# A nanobody on the head domain of a SecDF protein

The target was the P1 head subdomain of a SecDF protein from the bacterium Leucobacter. SecDF proteins help move other proteins across the bacterial membrane. The binder was a nanobody, a single antibody domain that contacts its target mainly through three loops, CDR1, CDR2 and CDR3. Every structure and every verdict on binding below came from computation, and none was measured at the bench.

Target sequence: MIALGASGCAPSGSGDDSGKPLTAEVVFAAVESIGPGACADDAADMFDAPGSTSTTPQCVRIDPEMRFSTSGGRAALVAASEDADPTPKLIELRLESEDAAQLGDLTGKLVGRAAPQNQMAIIVDGEVRSMPAVMSELSDEVVNISGDRLQELYDRLTG

Starting binder sequence: QVQLVESGGSLVQPGGSLRLSCAASGRINSNYIMGWFRQAPGKEREFVAAISLGNGVTNYADSAKGRFTLSRDNTKNTVYLQMNSLKPDDTAVYYCAAFHKNVLVIEVGNADYWGQGTQVTVSS

Predicted structure:
Amino acid sequence: MIALGASGCAPSGSGDDSGKPLTAEVVFAAVESIGPGACADDAADMFDAPGSTSTTPQCVRIDPEMRFSTSGGRAALVAASEDADPTPKLIELRLESEDAAQLGDLTGKLVGRAAPQNQMAIIVDGEVRSMPAVMSELSDEVVNISGDRLQELYDRLTG
Amino acid sequence: QVQLVESGGSLVQPGGSLRLSCAASGRINSNYIMGWFRQAPGKEREFVAAISLGNGVTNYADSAKGRFTLSRDNTKNTVYLQMNSLKPDDTAVYYCAAFHKNVLVIEVGNADYWGQGTQVTVSS
């Protein structure tokens, strides 16, 4: 009789798992300007950026004509695969084809612009979680998000 | 197997210049962004500059703007960091890193590959 191996022990091995459905909206938006201090008013195109900045809060104005939000998709929390050192986790966000095309269109418009208009805000629950400078038009349905408090963000996206 | 091999690190006087190179294996292609990071003794590894191999778009940390220039030579699969007006605060091990372009945030935790580092010392 063959012993069943101690398989299935690698939690970082959700490779064939496409993740959990999103239960929160993710907004991707072009940054128009960034100002010091928390937003003073409730304008629909202005968002606080209190994330990992333990220093000075910021108020981010987005371009309301250069944004979209997800209508579906899935997220998985994965470990970075390489490792001489402890590696942080990543959120692997898998977009539906229509949303992926919109992200490609948005990033294609942002590539090459001067800061801060080359940045794309990633907004969840009305707060900016990240504002990376866009360096390439994205063409894949899978994008990776990293940063501080990643487990908390993942729980929020899929909870 | 991907390898990133940095070279060009040296001892240099303040105000001097240095050019770092990072040669990448052929499996690094136009879908990658190449970045330079540095780590001074007792400090966290920090972003310096990045360049998209597909389109040549660059992004620089504030500490590098105006002094450092990142460029690429796709025929040699190599990126170069030209560092001018060097200061003692630039003393660090400089690391080359590669990121697939679907990575939105270029930071230490997102790199697919790292080089072994090259030492830059700016001595007053």
């Amino acid at each position: 009789m063959i012993a069943l191996g101690a398989s299935g022990c690698a939690p970082s091995g959700s490779g064939d798992d496409s993740g959990k459905p999103l239960t929160a909206e993710v907004v991707f938006a072009a940054v128009e300007s960034i100002g010091p201090g928390a937003c003073a008013d409730d304008a629909a195109d202005m968002f606080d950026a209190p994330g990992s900045t333990s220093t000075t809060p910021q108020c981010v104005r987005i371009d309301p004509e250069m944004r979209f939000s997800t209508s579906g998709g899935r997220a998985a929390l994965v470990a970075a695969s390489e490792d001489a050192d402890p590696t942080p986790k990543l959120i692997e966000l898998r977009l539906e084809s229509e949303d992926a095309a919109q992200l490609g269109d948005l990033t294609g418009k942002l590539v090459g612009r001067a800061a801060p208009q080359n940045q794309m805000a990633i907004i969840v629950d009305g707060e900016v979680r990240s504002m990376p400078a866009v360096m390439s038009e994205l063409s894949d349905e899978v994008v990776n998000i990293s940063g501080d408090r990643l487990q908390e963000l993942y729980d929020r996206l899929t909870g | 197997q991907v390898q990133l091999v940095e070279s060009g690190g040296s001892l240099v006087q303040p105000g001097g210049s240095l050019r770092l190179s990072c040669a990448a294996s052929g499996r690094i292609n136009s879908n990658y962004i190449m970045g330079w990071f540095r780590q001074a003794p007792g400090k966290e590894r920090e972003f310096v500059a990045a360049i998209s191999l597909g389109n040549g778009v660059t992004n620089y940390a504030d500490s590098a703007k105006g002094r450092f220039t990142l460029s690429r030579d796709n025929t040699k699969n190599t990126v170069y960091l030209q560092m001018n007006s060097l200061k003692p605060d630039d003393t660090a091990v400089y690391y080359c890193a590669a990121f697939h372009k679907n990575v939105l945030v270029i930071e230490v935790g997102n790199a697919d590959y790292w080089g072994q580092g090259t030492q830059v010392t700016v001595s007053s």

Residues are numbered sequentially along each chain, not by an antibody scheme.

## The site before any mutation

The starting nanobody was modelled against a mixed surface of the target. Target M135, on an exposed loop, lay against I33 of CDR1 and A50 and N59 of CDR2, while the side chain of N55 hydrogen-bonded to its backbone. In CDR3, L104 sat against target M120 and L138, V105 against P132, and K101 against S136. The side chain of N102 hydrogen-bonded to the backbone of V142. Farther along CDR3, E107 and N110 both hydrogen-bonded to S146, and E107 also reached the backbone of G147. The site thus offered greasy side chains in the middle and polar groups around them.

## The M135 loop and the far end of CDR3

S52N + G109T vs. the incumbent, here the starting design: predicted stronger. The pair was carried forward. In CDR2, S52 had made only slight contact with target M135 and S136, whereas N52 hydrogen-bonded to the backbone of M135. In CDR3, T109 settled against K89, which G109 had not done. Asparagine's longer polar side chain may explain the new bond, but the two mutations were not separated.

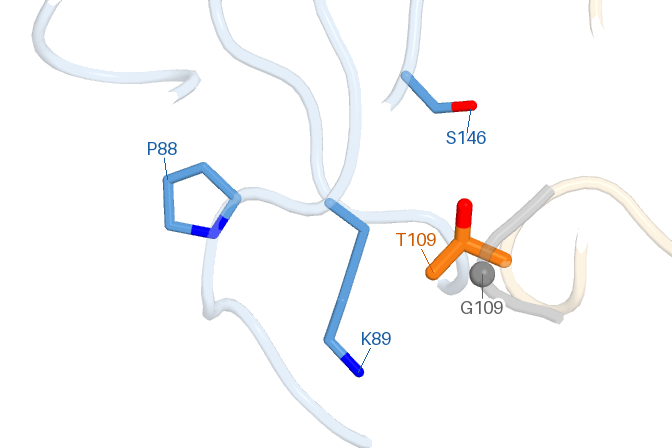
G109T in close-up, with the old side chain gray, the new one orange and target residues P88, K89 and S146 blue. The close-ups each come from a single predicted structure, whose polar contacts are dashed; some don't hold up in repeat predictions, and the text doesn't count them.

In the computed model, N52Q + N59F rendered the binder far less sticky toward the target, so the incumbent stood. Both mutations were in CDR2, where N52 had bonded to the backbone of M135 and N59 had rested against the same residue. The mutant gave no reliable placement on the target, so its new contacts could not be read. Both new side chains were larger than asparagine, and crowding near M135 is one possible cause.

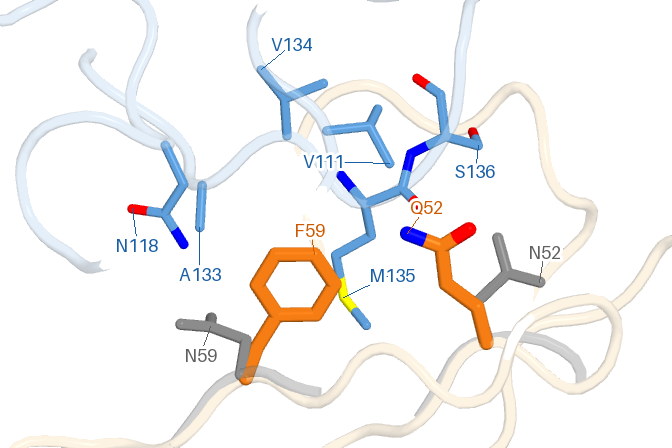
N52Q and N59F, laid onto the earlier design's pose, near target residues V111, N118, A133, V134, M135 and S136.

## The middle of CDR3

Once V105Q was introduced, the predicted interaction between binder and target persisted essentially unaltered, and the incumbent was kept. V105 had rested against target P132. Q105 held that contact, added I145 and S146, and hydrogen-bonded to both the side chain of S130 and the backbone of S146. These extra bonds brought no predicted gain, perhaps because a polar side chain gives up contacts with water when it is buried.

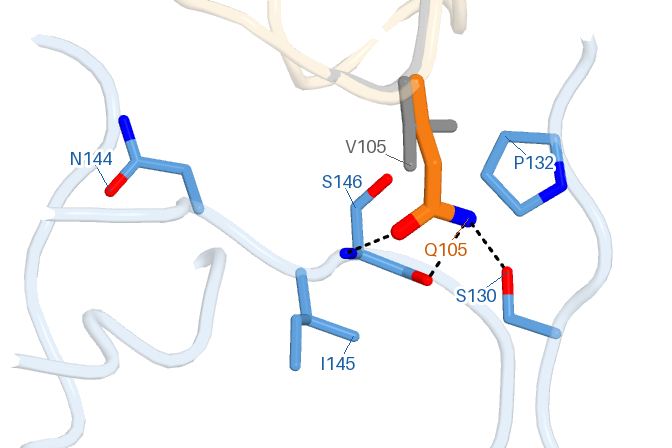
V105Q beside target residues S130, P132, N144, I145 and S146.

Where K101L + L104F was made, this binder's predicted affinity slipped badly, and the mutant was dropped. K101 had used its backbone to hydrogen-bond to S136, and L101 held no steady contact. L104 had filled a greasy pocket of M120, P132, L138 and V143, but F104 touched only the last two. The pose shifted, N102 lost its bond to D140, and E107 lost its bond to S146. The larger phenylalanine ring may have fitted the pocket poorly, though K101L shared in the result.

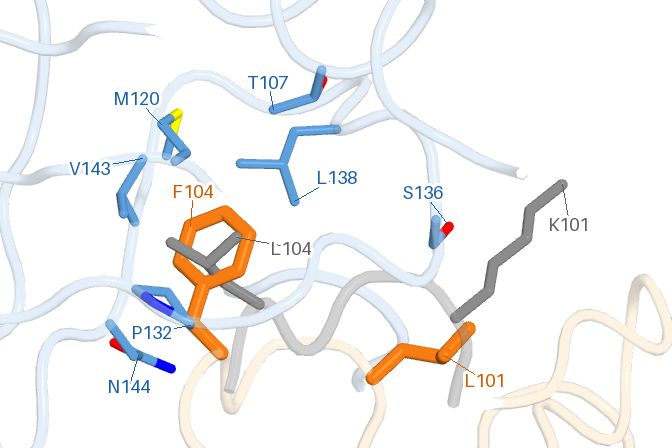
K101L and L104F with target residues T107, M120, P132, S136, L138, V143 and N144.

Mutant T58V + V105L behaved in the predictions as a binder equivalent to the incumbent, which stayed in place. In CDR2, residue 58 made only slight contact with target M135 before and after. In CDR3, L105 kept V105's contact with P132 and added S146. N102 exchanged a hydrogen bond to D140 for one to S139. Leucine is as greasy as valine and only a little larger, which may be why so little changed.

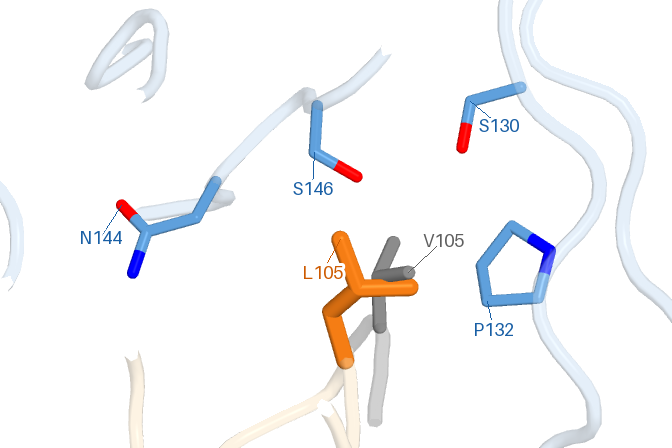
V105L facing target residues S130, P132, N144 and S146.

## From I33 to the E107 side of CDR3

I33W + E107S vs. the incumbent: predicted far weaker, and not carried forward. I33, in CDR1, had lain against target M135. E107, in CDR3, had both touched S146 and hydrogen-bonded to it. No dependable pose emerged for the mutant. Tryptophan is much bulkier than isoleucine, and serine lacks glutamate's charge and reach. Either change could have done the damage, and this mutant cannot say which.

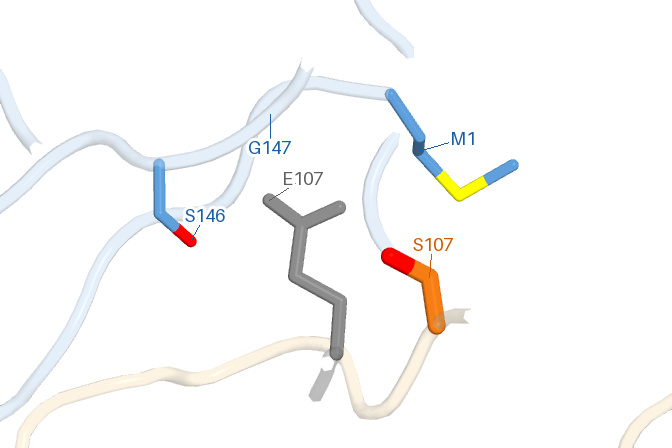
E107S near target residues M1, S146 and G147.

In the computed model, T109G + N110S rendered the binder stickier toward the target, and the mutant became the incumbent. T109G restored the glycine of the starting design and gave up the contact with K89. N110S gave up a hydrogen bond to S146, leaving S110 only lightly touching L90 and N144. Elsewhere in CDR3, N102 gained hydrogen bonds to the side chain and backbone of S139, and the backbone of L104 gained one to N144. The smaller side chains may have let the loop settle closer, but their separate shares are unknown.

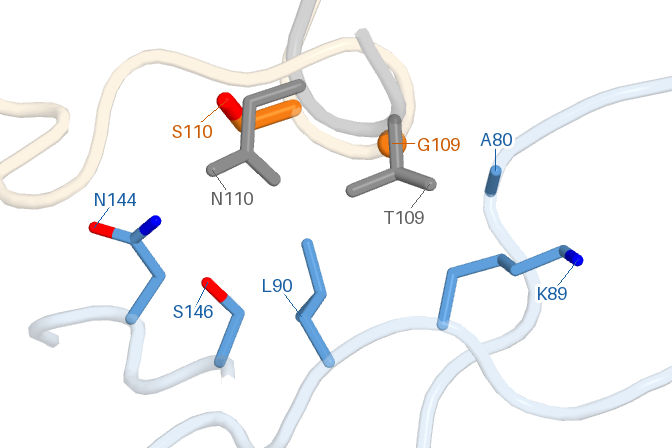
T109G and N110S among target residues A80, K89, L90, N144 and S146.

## The edge of CDR2 and the L104 pocket

Once N59Y was introduced, the predicted interaction between binder and target weakened, and the incumbent was retained. Both N59 and Y59 lay against target A133 and M135, so the local contacts do not explain the decline. The losses were in CDR3, where N102 dropped both bonds to S139 and the backbone of V105 dropped its bond to N144. The larger tyrosine may have nudged the binder enough to break them.

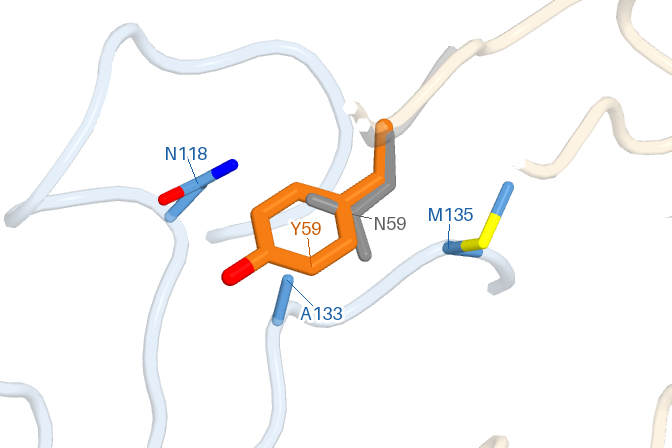
N59Y against target residues N118, A133 and M135.

Where I33L + L104F was made, this binder's predicted affinity slipped badly, and the incumbent remained. L33 still met target M135. F104 kept all of L104's side-chain contacts, with M120, P132, L138 and V143, and added I122. Yet L104's backbone bond to N144 persisted while N102 lost both bonds to S139 and V105 lost its backbone bond to N144. The bulkier ring may have disturbed its neighbors, although I33L cannot be excluded.

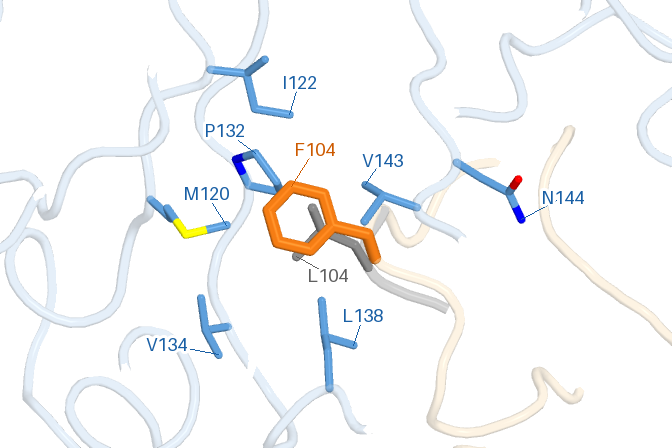
L104F in the pocket formed by target residues M120, I122, P132, V134, L138, V143 and N144.

Mutant I33L + N59K behaved in the predictions as a compromised binder, and it was set aside. L33 again kept the contact with target M135. K59 stayed against M135 but left A133, while V57 moved into fuller contact with M135. Lysine is longer than asparagine and may have fitted this edge less well, but the contacts offer no clear account, and the two mutations were not separated.

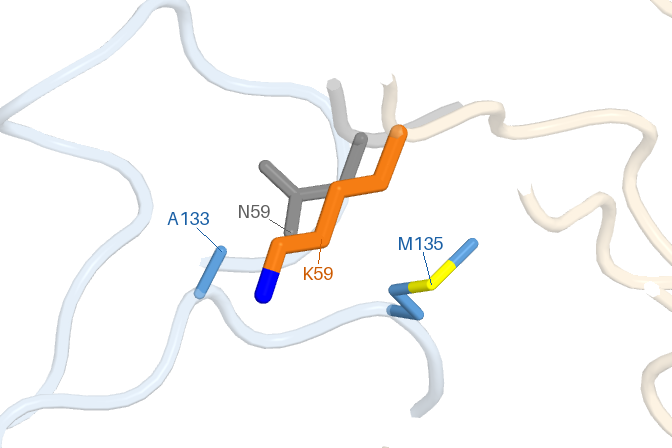
N59K beside target residues A133 and M135.

## Both arms of CDR3 and the V57 corner

K101R + S110N vs. the incumbent: predicted weaker, and not adopted. R101 kept the backbone bond to target S136, and its side chain added one to the backbone of E137. S110N brought back the starting asparagine, which made only slight contact with L90 and S146. Meanwhile the backbones of L104 and V105 both lost their bonds to N144. Those two losses may have outweighed the one gain, though neither mutation can be blamed alone.

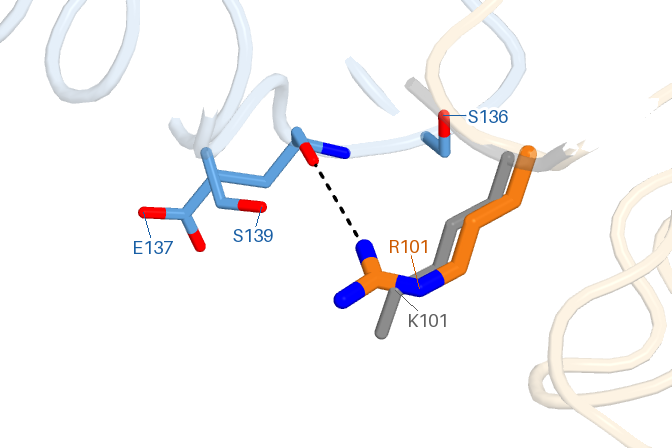
K101R near target residues S136, E137 and S139.

In the computed model, I33W + I106F rendered the binder far less sticky toward the target, and the incumbent stood. I33 had rested against target M135, while I106, in CDR3, had made only slight contact with it. The mutant's placement was too uncertain to show what either new side chain did. Both replacements were large aromatics, so crowding around M135 is a reasonable suspicion.

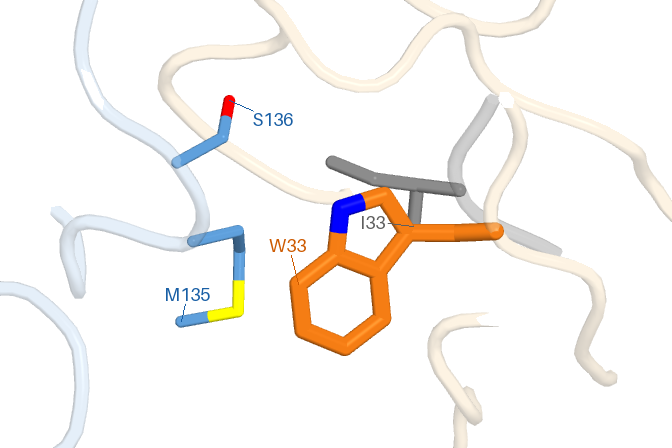
I33W near target residues M135 and S136.

Once V57L was introduced, the predicted interaction between binder and target weakened, and the mutant was rejected. In CDR2, V57 had lightly touched target V111, G112, V134 and M135. L57 pressed more firmly on V111 and G112, but N102 lost its bond to the backbone of S139, and the backbones of L104 and V105 lost theirs to N144. Leucine's extra size may have gained local contact at the cost of the CDR3 bonds.

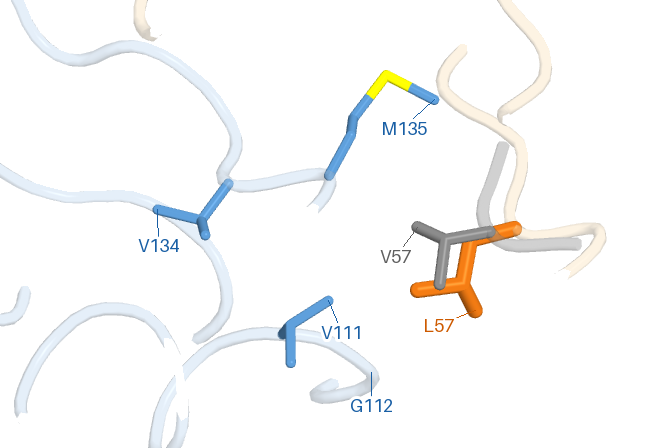
V57L over target residues V111, G112, V134 and M135.

## E107, G109 and D112

Where V57N + E107W was made, this binder's predicted affinity slipped badly, and the incumbent was kept. N57 still made slight contact with target V111, G112 and M135. W107 lost E107's hydrogen bond to S146 and lay against A80 and L90 instead. The pose shifted, N59 left A133, and the backbones of L104 and V105 lost their bonds to N144. Tryptophan lacks glutamate's negative charge, which may have mattered here, but V57N was changed too.

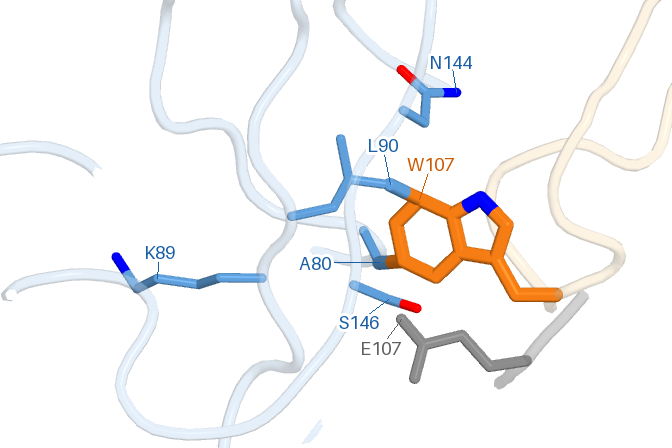
E107W with target residues A80, K89, L90, N144 and S146.

Mutant E107D + G109D behaved in the predictions as a binder equivalent to the incumbent, which was retained. D107 preserved the hydrogen bond to target S146, though with less side-chain contact. D109 came up against K89, and L104 reached I122. Against this, the pose shifted, N102 lost both bonds to S139, and L104 lost its backbone bond to N144. Aspartate keeps glutamate's negative charge, which may be why the S146 bond survived.

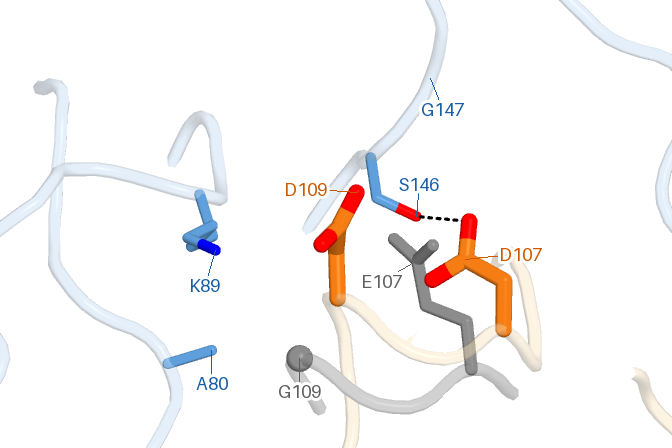
E107D and G109D near target residues A80, K89, S146 and G147.

D112A vs. the incumbent: predicted stronger, and carried forward. D112, near the end of CDR3, had made no steady contact, whereas A112 rested against target S81. R27 of CDR1 formed a salt bridge with E82, and V57 made fuller contact with V111 and M135. The K101 backbone bond to S136 and both N102 bonds to S139 were lost. Removing a negative charge near acidic E82 may have eased repulsion.

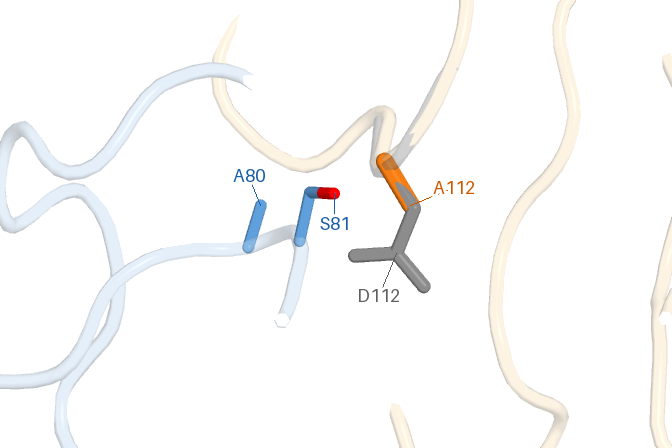
D112A, with the old binder laid onto the new pose, near target residues A80 and S81.

## The complete interface

The best design overall was the D112A mutant, which differed from the start by S52N, N110S and D112A. It was predicted to bind far better than the starting design.

Final binder sequence: QVQLVESGGSLVQPGGSLRLSCAASGRINSNYIMGWFRQAPGKEREFVAAINLGNGVTNYADSAKGRFTLSRDNTKNTVYLQMNSLKPDDTAVYYCAAFHKNVLVIEVGSAAYWGQGTQVTVSS

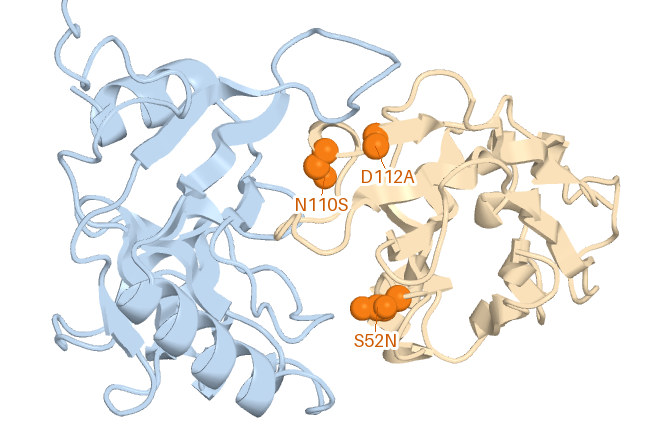
The whole final complex, with the target pale blue, the binder pale orange and the side chains that differ from the start shown as orange spheres.

## What this target wants from a binder

The predictions favor a compact fit around target M135. I33 and A50 supply small greasy surfaces there, while N52 and N55 hydrogen-bond to its backbone. Tryptophan at 33 is best avoided, since both mutants carrying it fared far worse, though each had a partner. Asparagine is favored at 59: tyrosine alone weakened the prediction, and phenylalanine and lysine fell in mutants with other changes. At 57, valine is favored over leucine.

In CDR3, the pocket of M120, I122, L138 and V143 favors leucine at 104. Phenylalanine failed there twice, each time with a partner. Position 105, against P132, is forgiving and accepted valine, glutamine or leucine. N102 is worth keeping for its hydrogen bonds to D140 and the V142 backbone.

Near S146, position 107 appears to want an acidic side chain. Glutamate and aspartate held the bond, while the serine and tryptophan mutants did poorly, again with partners. Close to the acidic patch of E82 and D83, the predictions favor R27 and a small, uncharged residue at 112. Above all, they caution against adding bulk for local contact when it may cost hydrogen bonds elsewhere.